The nanobody (VHH) covers a largely hydrophobic surface of a bacterial polymerase nucleotidyl transferase domain-containing protein, centred on a helix and bordered by strands and loops. Every structure and binding outcome here is computed, and none has been measured.

Target sequence: MAKIPPQVIESIKKFKERISSDLKITKVILFGSYSKGTFSEGSDIDLCIIAENVDNSFLSTLRIAPKVIGIDLRIEPLVFSLKDYEENSNFGILKEVKEKGIEI

Starting nanobody: EVQLVESGGGLVQPGGSLRLSCAASGYPFSRLGFGWYRQAPGKGREFVAAIDGSGDTYYADSVKGRFTISRDNSKNTVYLQMNSLRAEDTAVYYCAAMPEDNLTHVYWGQGTQVTVSS

In silico complex, binder last:
């Protein structure tokens, strides 16, 4: 398992707490360079947020995206429904998240 | 890589109107969804409005009935029509875009200043 800097984990947990009133979160999954151990100082923190009552991934992502401000601007959240996550839907990124992601 | 350029900001009196534009390039325009956000001095960036690729619109409660988001696919441009402006609408307004057919990243413009003052 890749070693994730403690500061990155702290930022993710703060972000999760901040958006918990907006979303019924089931999972928060780190993917991309931090999950692969290929990160550098300025790398994006790619997060997949899985939530139960997401009717529109686009709108849900846009509504929470600005909530990274004041926590960690490197965070790049994407929101998907639990149904889409479990069914391996047309969102190809979810396959990478399931195979190589690290649940926080 | 999506490029976004906002324009149309300026100084306006309370009760006035202003139309912001966001020109997009670097991705098929019809496959992008868009949002407008704003950030007042000393505050966080907040959601204002969004429009998806099919043209459905969404608004923050604070702007409903006063602001209208729209898109013109022939000009690759998204608009925010702001009516009945108030001092609390003063902020830098940012356009954001996201490919709806490949939900991978939110792209941001550089912002345009809107100042509502007598």
């Amino acid at each position: 398992m890749a070693k994730i800097p403690p500061q990155v984990i702290e930022s993710i947990k703060k972000f999760k707490e901040r958006i918990s009133s907006d979303l019924k979160i089931t999972k928060v999954i780190l993917f991309g360079s931090y999950s692969k151990g290929t990160f550098s100082e300025g790398s994006d923190i790619d997060l997949c947020i899985i939530a139960e009552n997401v009717d529109n991934s686009f709108l849900s992502t846009l509504r929470i995206a600005p909530k990274v401000i004041g926590i960690d601007l490197r965070i790049e959240p994407l929101v998907f429904s639990l149904k889409d996550y479990e069914e391996n839907s047309n969102f190809g990124i979810l396959k990478e998240v399931k195979e190589k992601g690290i649940e926080i | 890589e999506v490029q976004l350029v906002e324009s149309g900001g300026g100084l306006v009196q309370p009760g006035g109107s202003l139309r912001l534009s966001c020109a997009a390039s670097g991705y098929p325009f019809s496959r992008l969804g868009f949002g407008w956000y704003r950030q007042a001095p000393g505050k966080g960036r907040e959601f204002v409005a969004a429009i998806d690729g099919s043209g459905d619109t969404y608004y923050a409660d604070s702007v409903k009935g006063r602001f209208t988001i729209s898109r013109d696919n022939s000009k690759n441009t998204v608009y925010l029509q702001m009516n009945s402006l108030r001092a609390e609408d003063t902020a830098v307004y940012y356009c954001a875009a996201m490919p709806e057919d490949n939900l991978t990243h939110v792209y941001w413009g550089q912002g345009t200043q809107v100042t509502v003052s007598s």

Numbering runs sequentially along each chain rather than following an antibody scheme. At the start, the nanobody's framework residues Y37, R45 and F47 lie along the target's L59, L62, P66 and I69. Its CDR2 meets the target's N56, F58 and L59, while CDR3 reaches F58, T61, L62, E76, F80 and F91. All mutations are in the nanobody, and each design is built on the current lead, initially the starting sequence.

## Design 1: F34W/E100K

For F34W/E100K, predicted binding to the target shows a loss relative to the current lead. In the lead, F34 in CDR1 only grazes the target's F58 and L62, and E100 in CDR3 rests against F58. The variant cannot be placed reliably on the target, so the added bulk and the reversed charge both remain suspects.

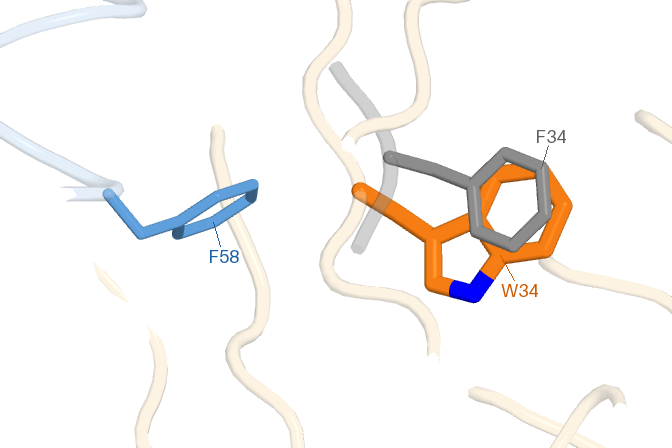
F34W beside the target's F58, with the old side chain in gray, the new one in orange and the target in blue. In every panel, a dashed line is a polar contact in that particular model; only those that persist from model to model count as bonds in the text.

## Design 2: F34W/V106W

With F34W/V106W, the nanobody is predicted to hold the target less firmly. V106 in CDR3 normally sits against the target's L62. Two tryptophans may be too much bulk near that leucine, but the modelled complex is too uncertain to show it.

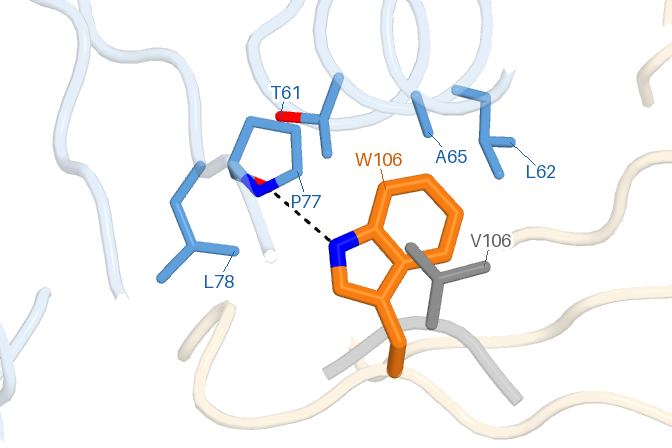
V106W among the target's T61, L62, A65, P77 and L78.

## Design 3: G35P/M98G

For the nanobody carrying G35P/M98G, modelled association is disfavored relative to the current lead. G35 in CDR1 lies just within reach of the target's L62, and M98 in CDR3 covers F58 and T61. Glycine removes that covering side chain and proline restricts the backbone. Either could matter, and no dependable binding geometry emerges.

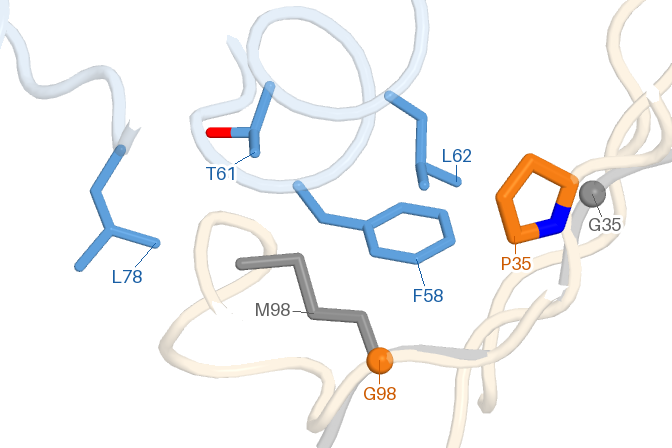
G35P/M98G laid onto the earlier design's pose, near the target's F58, T61, L62 and L78.

## Design 4: F34Y/G35L

The computed result for F34Y/G35L is a loss against the current lead. Both original CDR1 residues make only glancing contact with the target's helix. The mutations add a hydroxyl and a branched side chain, which may not fit, though the variant's placement is too doubtful to say.

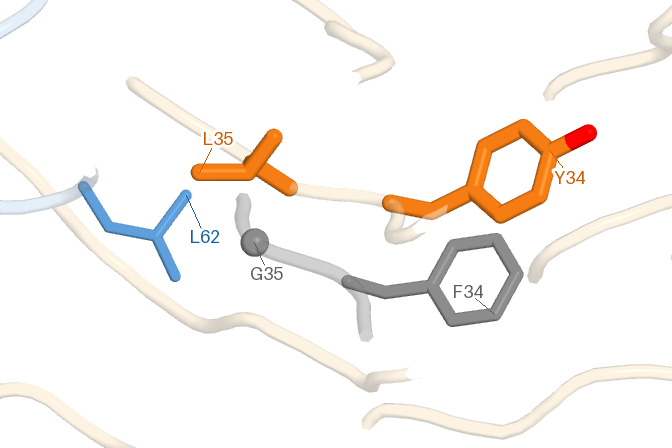
F34Y/G35L near the target's L62.

## Design 5: D52E/H105R

With D52E/H105R, the nanobody is predicted to hold the target far more firmly, and this becomes the current lead. In CDR2, D52 lies against the target's F58; the longer E52 keeps that contact and adds a hydrogen bond to N56. In CDR3, H105 hydrogen-bonds to the target's E76, whereas R105 forms salt bridges with both E76 and D44. Arginine's reach and positive charge suit this acidic pair, but the comparison does not apportion the gain between the mutations.

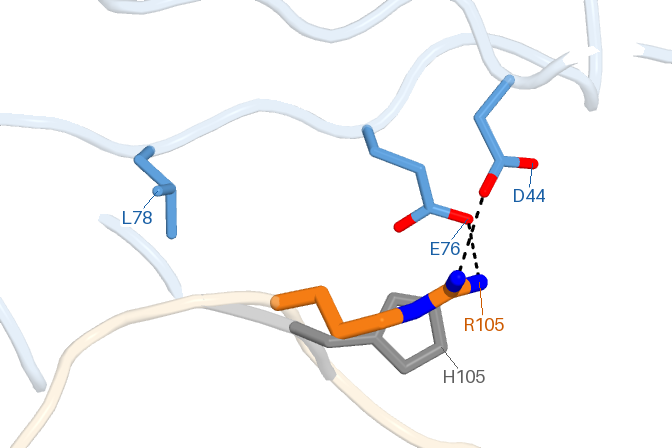
H105R with the target's D44, E76 and L78.

## Design 6: G35F/V106I

For G35F/V106I, predicted association is strongly disfavored relative to the current lead. The nanobody's G35 skims the target's L62, and V106 leans on it. Isoleucine is a small step from valine, while phenylalanine is a large one from glycine. Crowding at 35 is plausible, but there is no trustworthy model of the complex to confirm it.

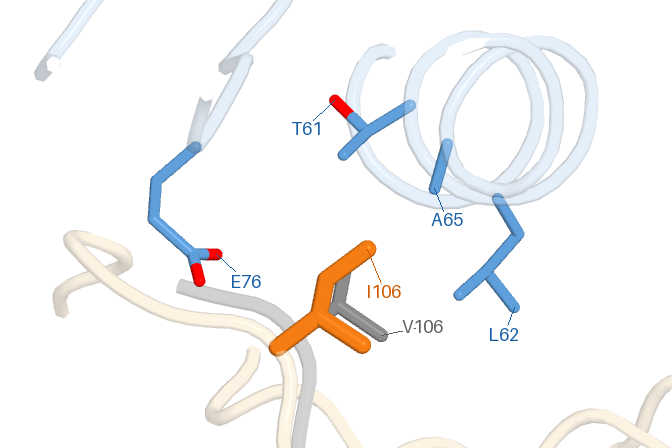
V106I laid onto the earlier design's pose, by the target's T61, L62, A65 and E76.

## Design 7: F34L/G35L

Modelled binding of F34L/G35L shows a large loss against the current lead. The light CDR1 contacts with the target's F58 and L62 give way to an unresolved binding mode. Proline, leucine and phenylalanine at 35 have all accompanied losses, suggesting a need for glycine, although each came with a second mutation.

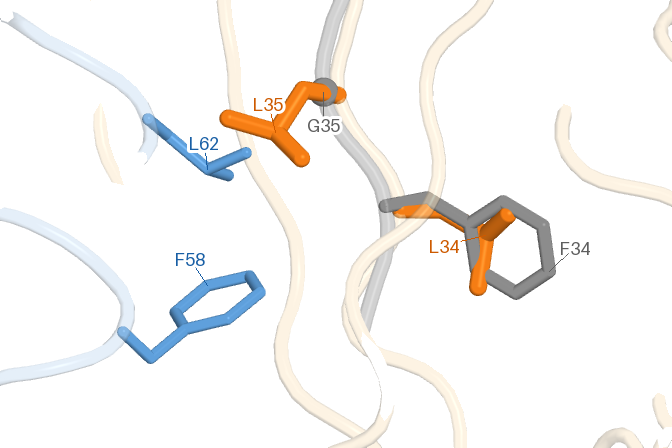
F34L/G35L laid onto the earlier design's pose, near the target's F58 and L62.

## Design 8: L103M

With L103M, the nanobody is expected to hold the target more firmly, and the mutation joins the current lead. L103 in CDR3 touches the target's F80 and F91. M103 keeps both and also reaches S57 and F58. Its longer, unbranched side chain probably fits better among these aromatic rings, bridging the helix and the neighbouring strand and loop.

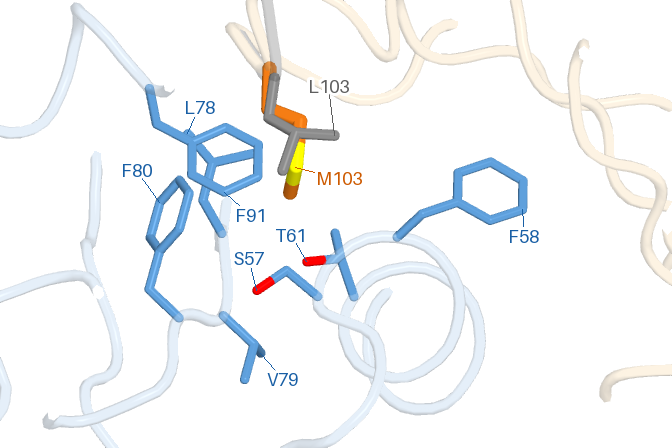
L103M among the target's S57, F58, F80 and F91.

## Design 9: M98K

For the nanobody carrying M98K, computed association is strongly disfavored relative to the current lead. M98 covers the target's F58 and T61, whereas K98 contacts T61 and L62 and leaves F58. The nanobody's M103 also loses S57, F80 and F91, picking up I93 instead. A charge on this mostly nonpolar patch is likely costly, and it appears to disturb the rest of CDR3.

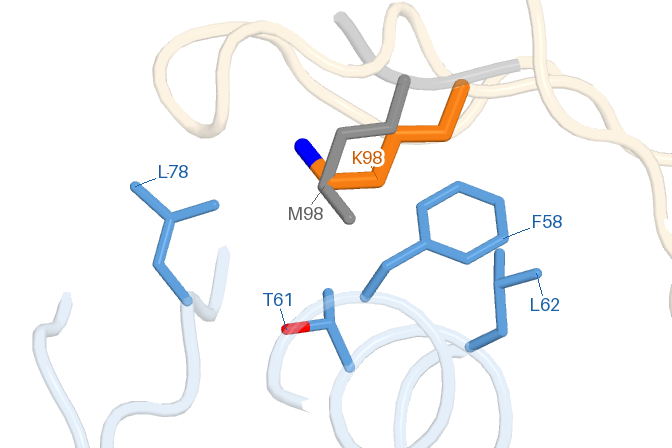
M98K with the target's F58, T61, L62 and L78.

## Design 10: G33L/I51F

The predicted result for G33L/I51F is a large loss relative to the current lead. G33 in CDR1 and I51 in CDR2 each just brush the target's F58. Larger side chains might crowd that ring or distort the nanobody's loops, but the variant settles into no credible arrangement that would distinguish these possibilities.

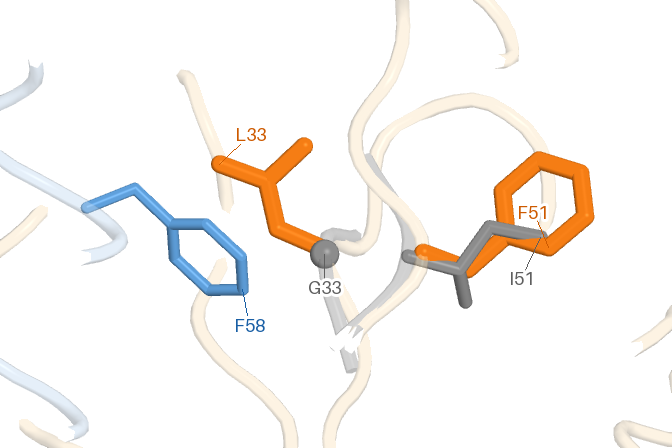
G33L/I51F near the target's F58.

## Design 11: E52D

With E52D, the nanobody is predicted to hold the target less firmly. Restoring aspartate keeps the contact with the target's F58 but loses the hydrogen bond to N56, and framework residue W108 no longer rests on the target's A65. Since the charge is unchanged, glutamate's extra length seems to be what helps. This reversion supports a contribution from E52 in its own right.

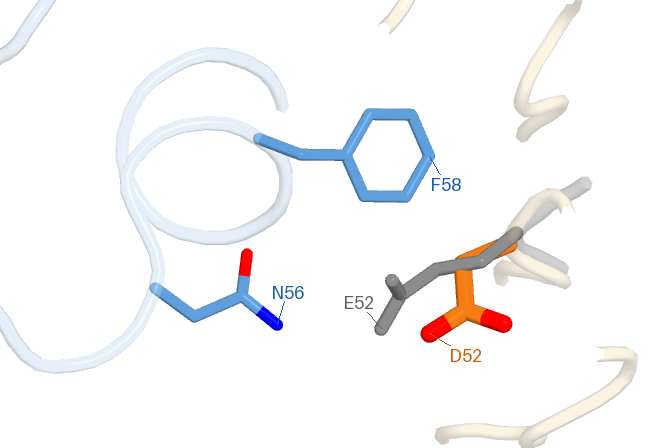
E52D beside the target's N56 and F58.

## Design 12: I51F/E100V

For I51F/E100V, modelled association is strongly disfavored relative to the current lead. F51 stays at the fringe of the target's F58, like I51, and V100 lies against that ring as E100 does. The contacts do not explain the loss.

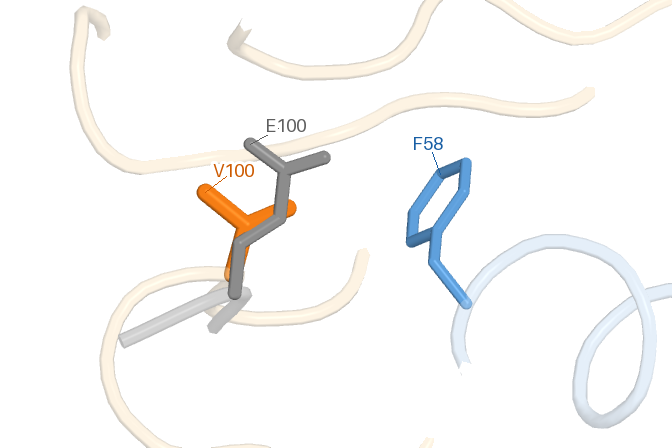
E100V next to the target's F58.

## Design 13: M98V/M103Y

Computed binding of M98V/M103Y shows a large loss against the current lead. Y103 keeps methionine's contacts with the target's S57, F58, F80 and F91, and adds a hydrogen bond to the F58 backbone. V98 retains F58 but loses T61, and the nanobody's V106 comes away from L62. Poorer coverage of the helix may outweigh the new bond, though tyrosine's bulk could also be a cost.

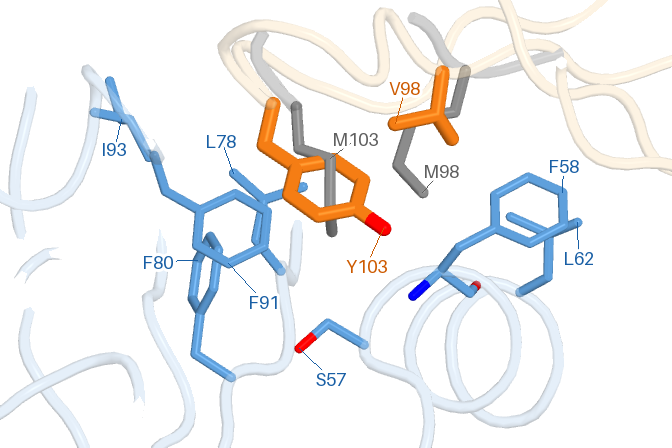
M98V/M103Y with the target's S57, F58, L62, F80 and F91.

## Design 14: E100I/M103R

With E100I/M103R, the nanobody is expected to hold the target less firmly. Unlike E100, which rests on the target's F58, I100 makes no lasting contact. R103 leaves methionine's aromatic site and forms a salt bridge with the target's E96, close to the like charge of K36. The nanobody's V106 gains a contact with A65. These new interactions apparently do not compensate for those given up.

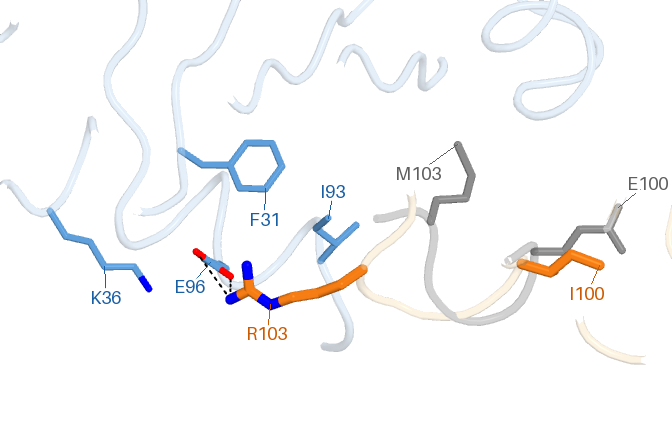
E100I/M103R, with the old binder laid onto the new pose, near the target's F31, K36, I93 and E96.

## Design 15: M98L/D101R

For the nanobody carrying M98L/D101R, predicted association is favored over the current lead, and both mutations are kept. L98 preserves methionine's contacts with the target's F58 and T61 and adds L62, a natural partner for a nonpolar side chain. In the same loop, D101 grazes the target's N90, while R101 lightly touches N90, F91 and G92. The fuller helix contact is an appealing explanation, but the charge reversal may contribute too.

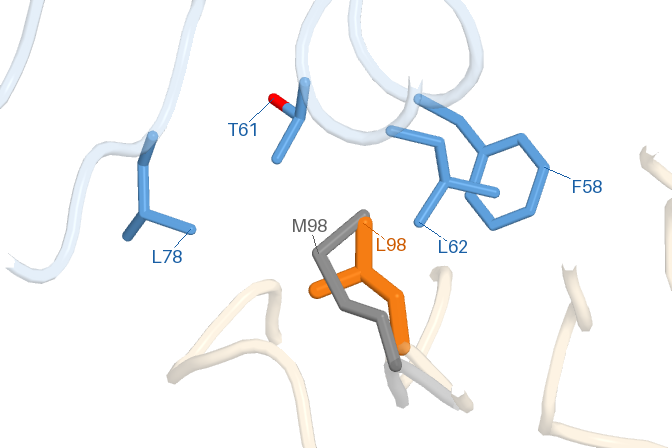
M98L with the target's F58, T61, L62 and L78.

## Design 16: L98V

Modelled binding of L98V shows a large loss relative to the current lead. V98 still touches the target's F58 and L62 but, unlike leucine, misses T61. The nanobody's E100 loses F58, while A50 gains it. Valine also misses T61 in design 13, so being nonpolar seems insufficient here: the side chain needs reach as well.

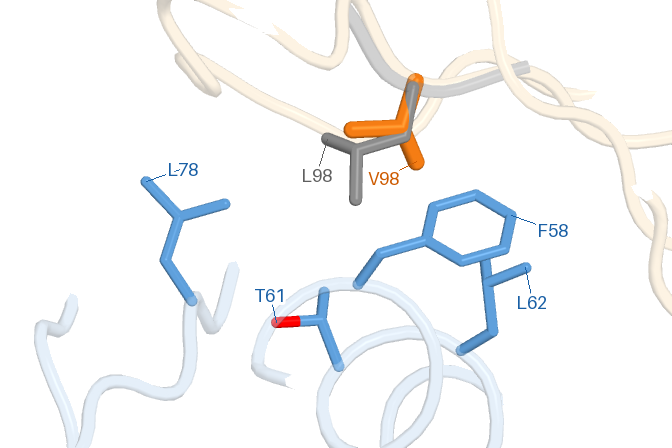
L98V with the target's F58, T61, L62 and L78.

## What the target wants

The best design overall is design 15, which carries D52E/M98L/D101R/L103M/H105R. It is predicted to bind far better than the starting nanobody, and its interface is modelled with confidence.

Final nanobody: EVQLVESGGGLVQPGGSLRLSCAASGYPFSRLGFGWYRQAPGKGREFVAAIEGSGDTYYADSVKGRFTISRDNSKNTVYLQMNSLRAEDTAVYYCAALPERNMTRVYWGQGTQVTVSS

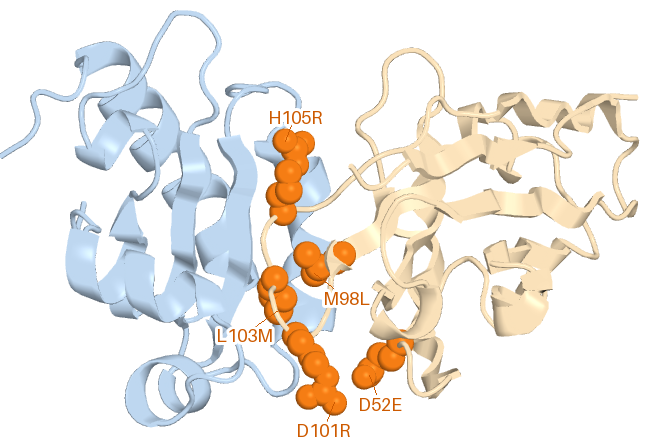
The whole final complex, with the target in pale blue, the nanobody in pale orange and side chains that differ from the start as orange spheres.

The predictions favor a hydrophobic centre with polar anchors at its edges. Nanobody position 98 suits an uncharged, nonpolar side chain long enough to span the target's F58 and T61, with leucine also reaching L62. At 103, flexible methionine is preferred to leucine among the target's F58, F80 and F91. At the edges, glutamate at 52 reaches the target's N56, and arginine at 105 pairs with D44 and E76. Neither R105 nor the peripheral R101 is assessed alone.

The rest of the modelled interface comes from unchanged nanobody residues. Y37 hydrogen-bonds to the backbone of the target's L62 and contacts P66, and the nanobody's Y58 hydrogen-bonds to N56. R45, F47 and W108 cover the helix and the adjoining I69, while E100 and V106 rest on the target's F58 and L62, respectively.

The predictions argue most directly against lysine or valine at nanobody position 98 and the shorter aspartate at 52. They also discourage replacing G33, F34, G35, I51, E100 or V106, or putting tyrosine or arginine at 103, though that evidence comes only from paired mutations.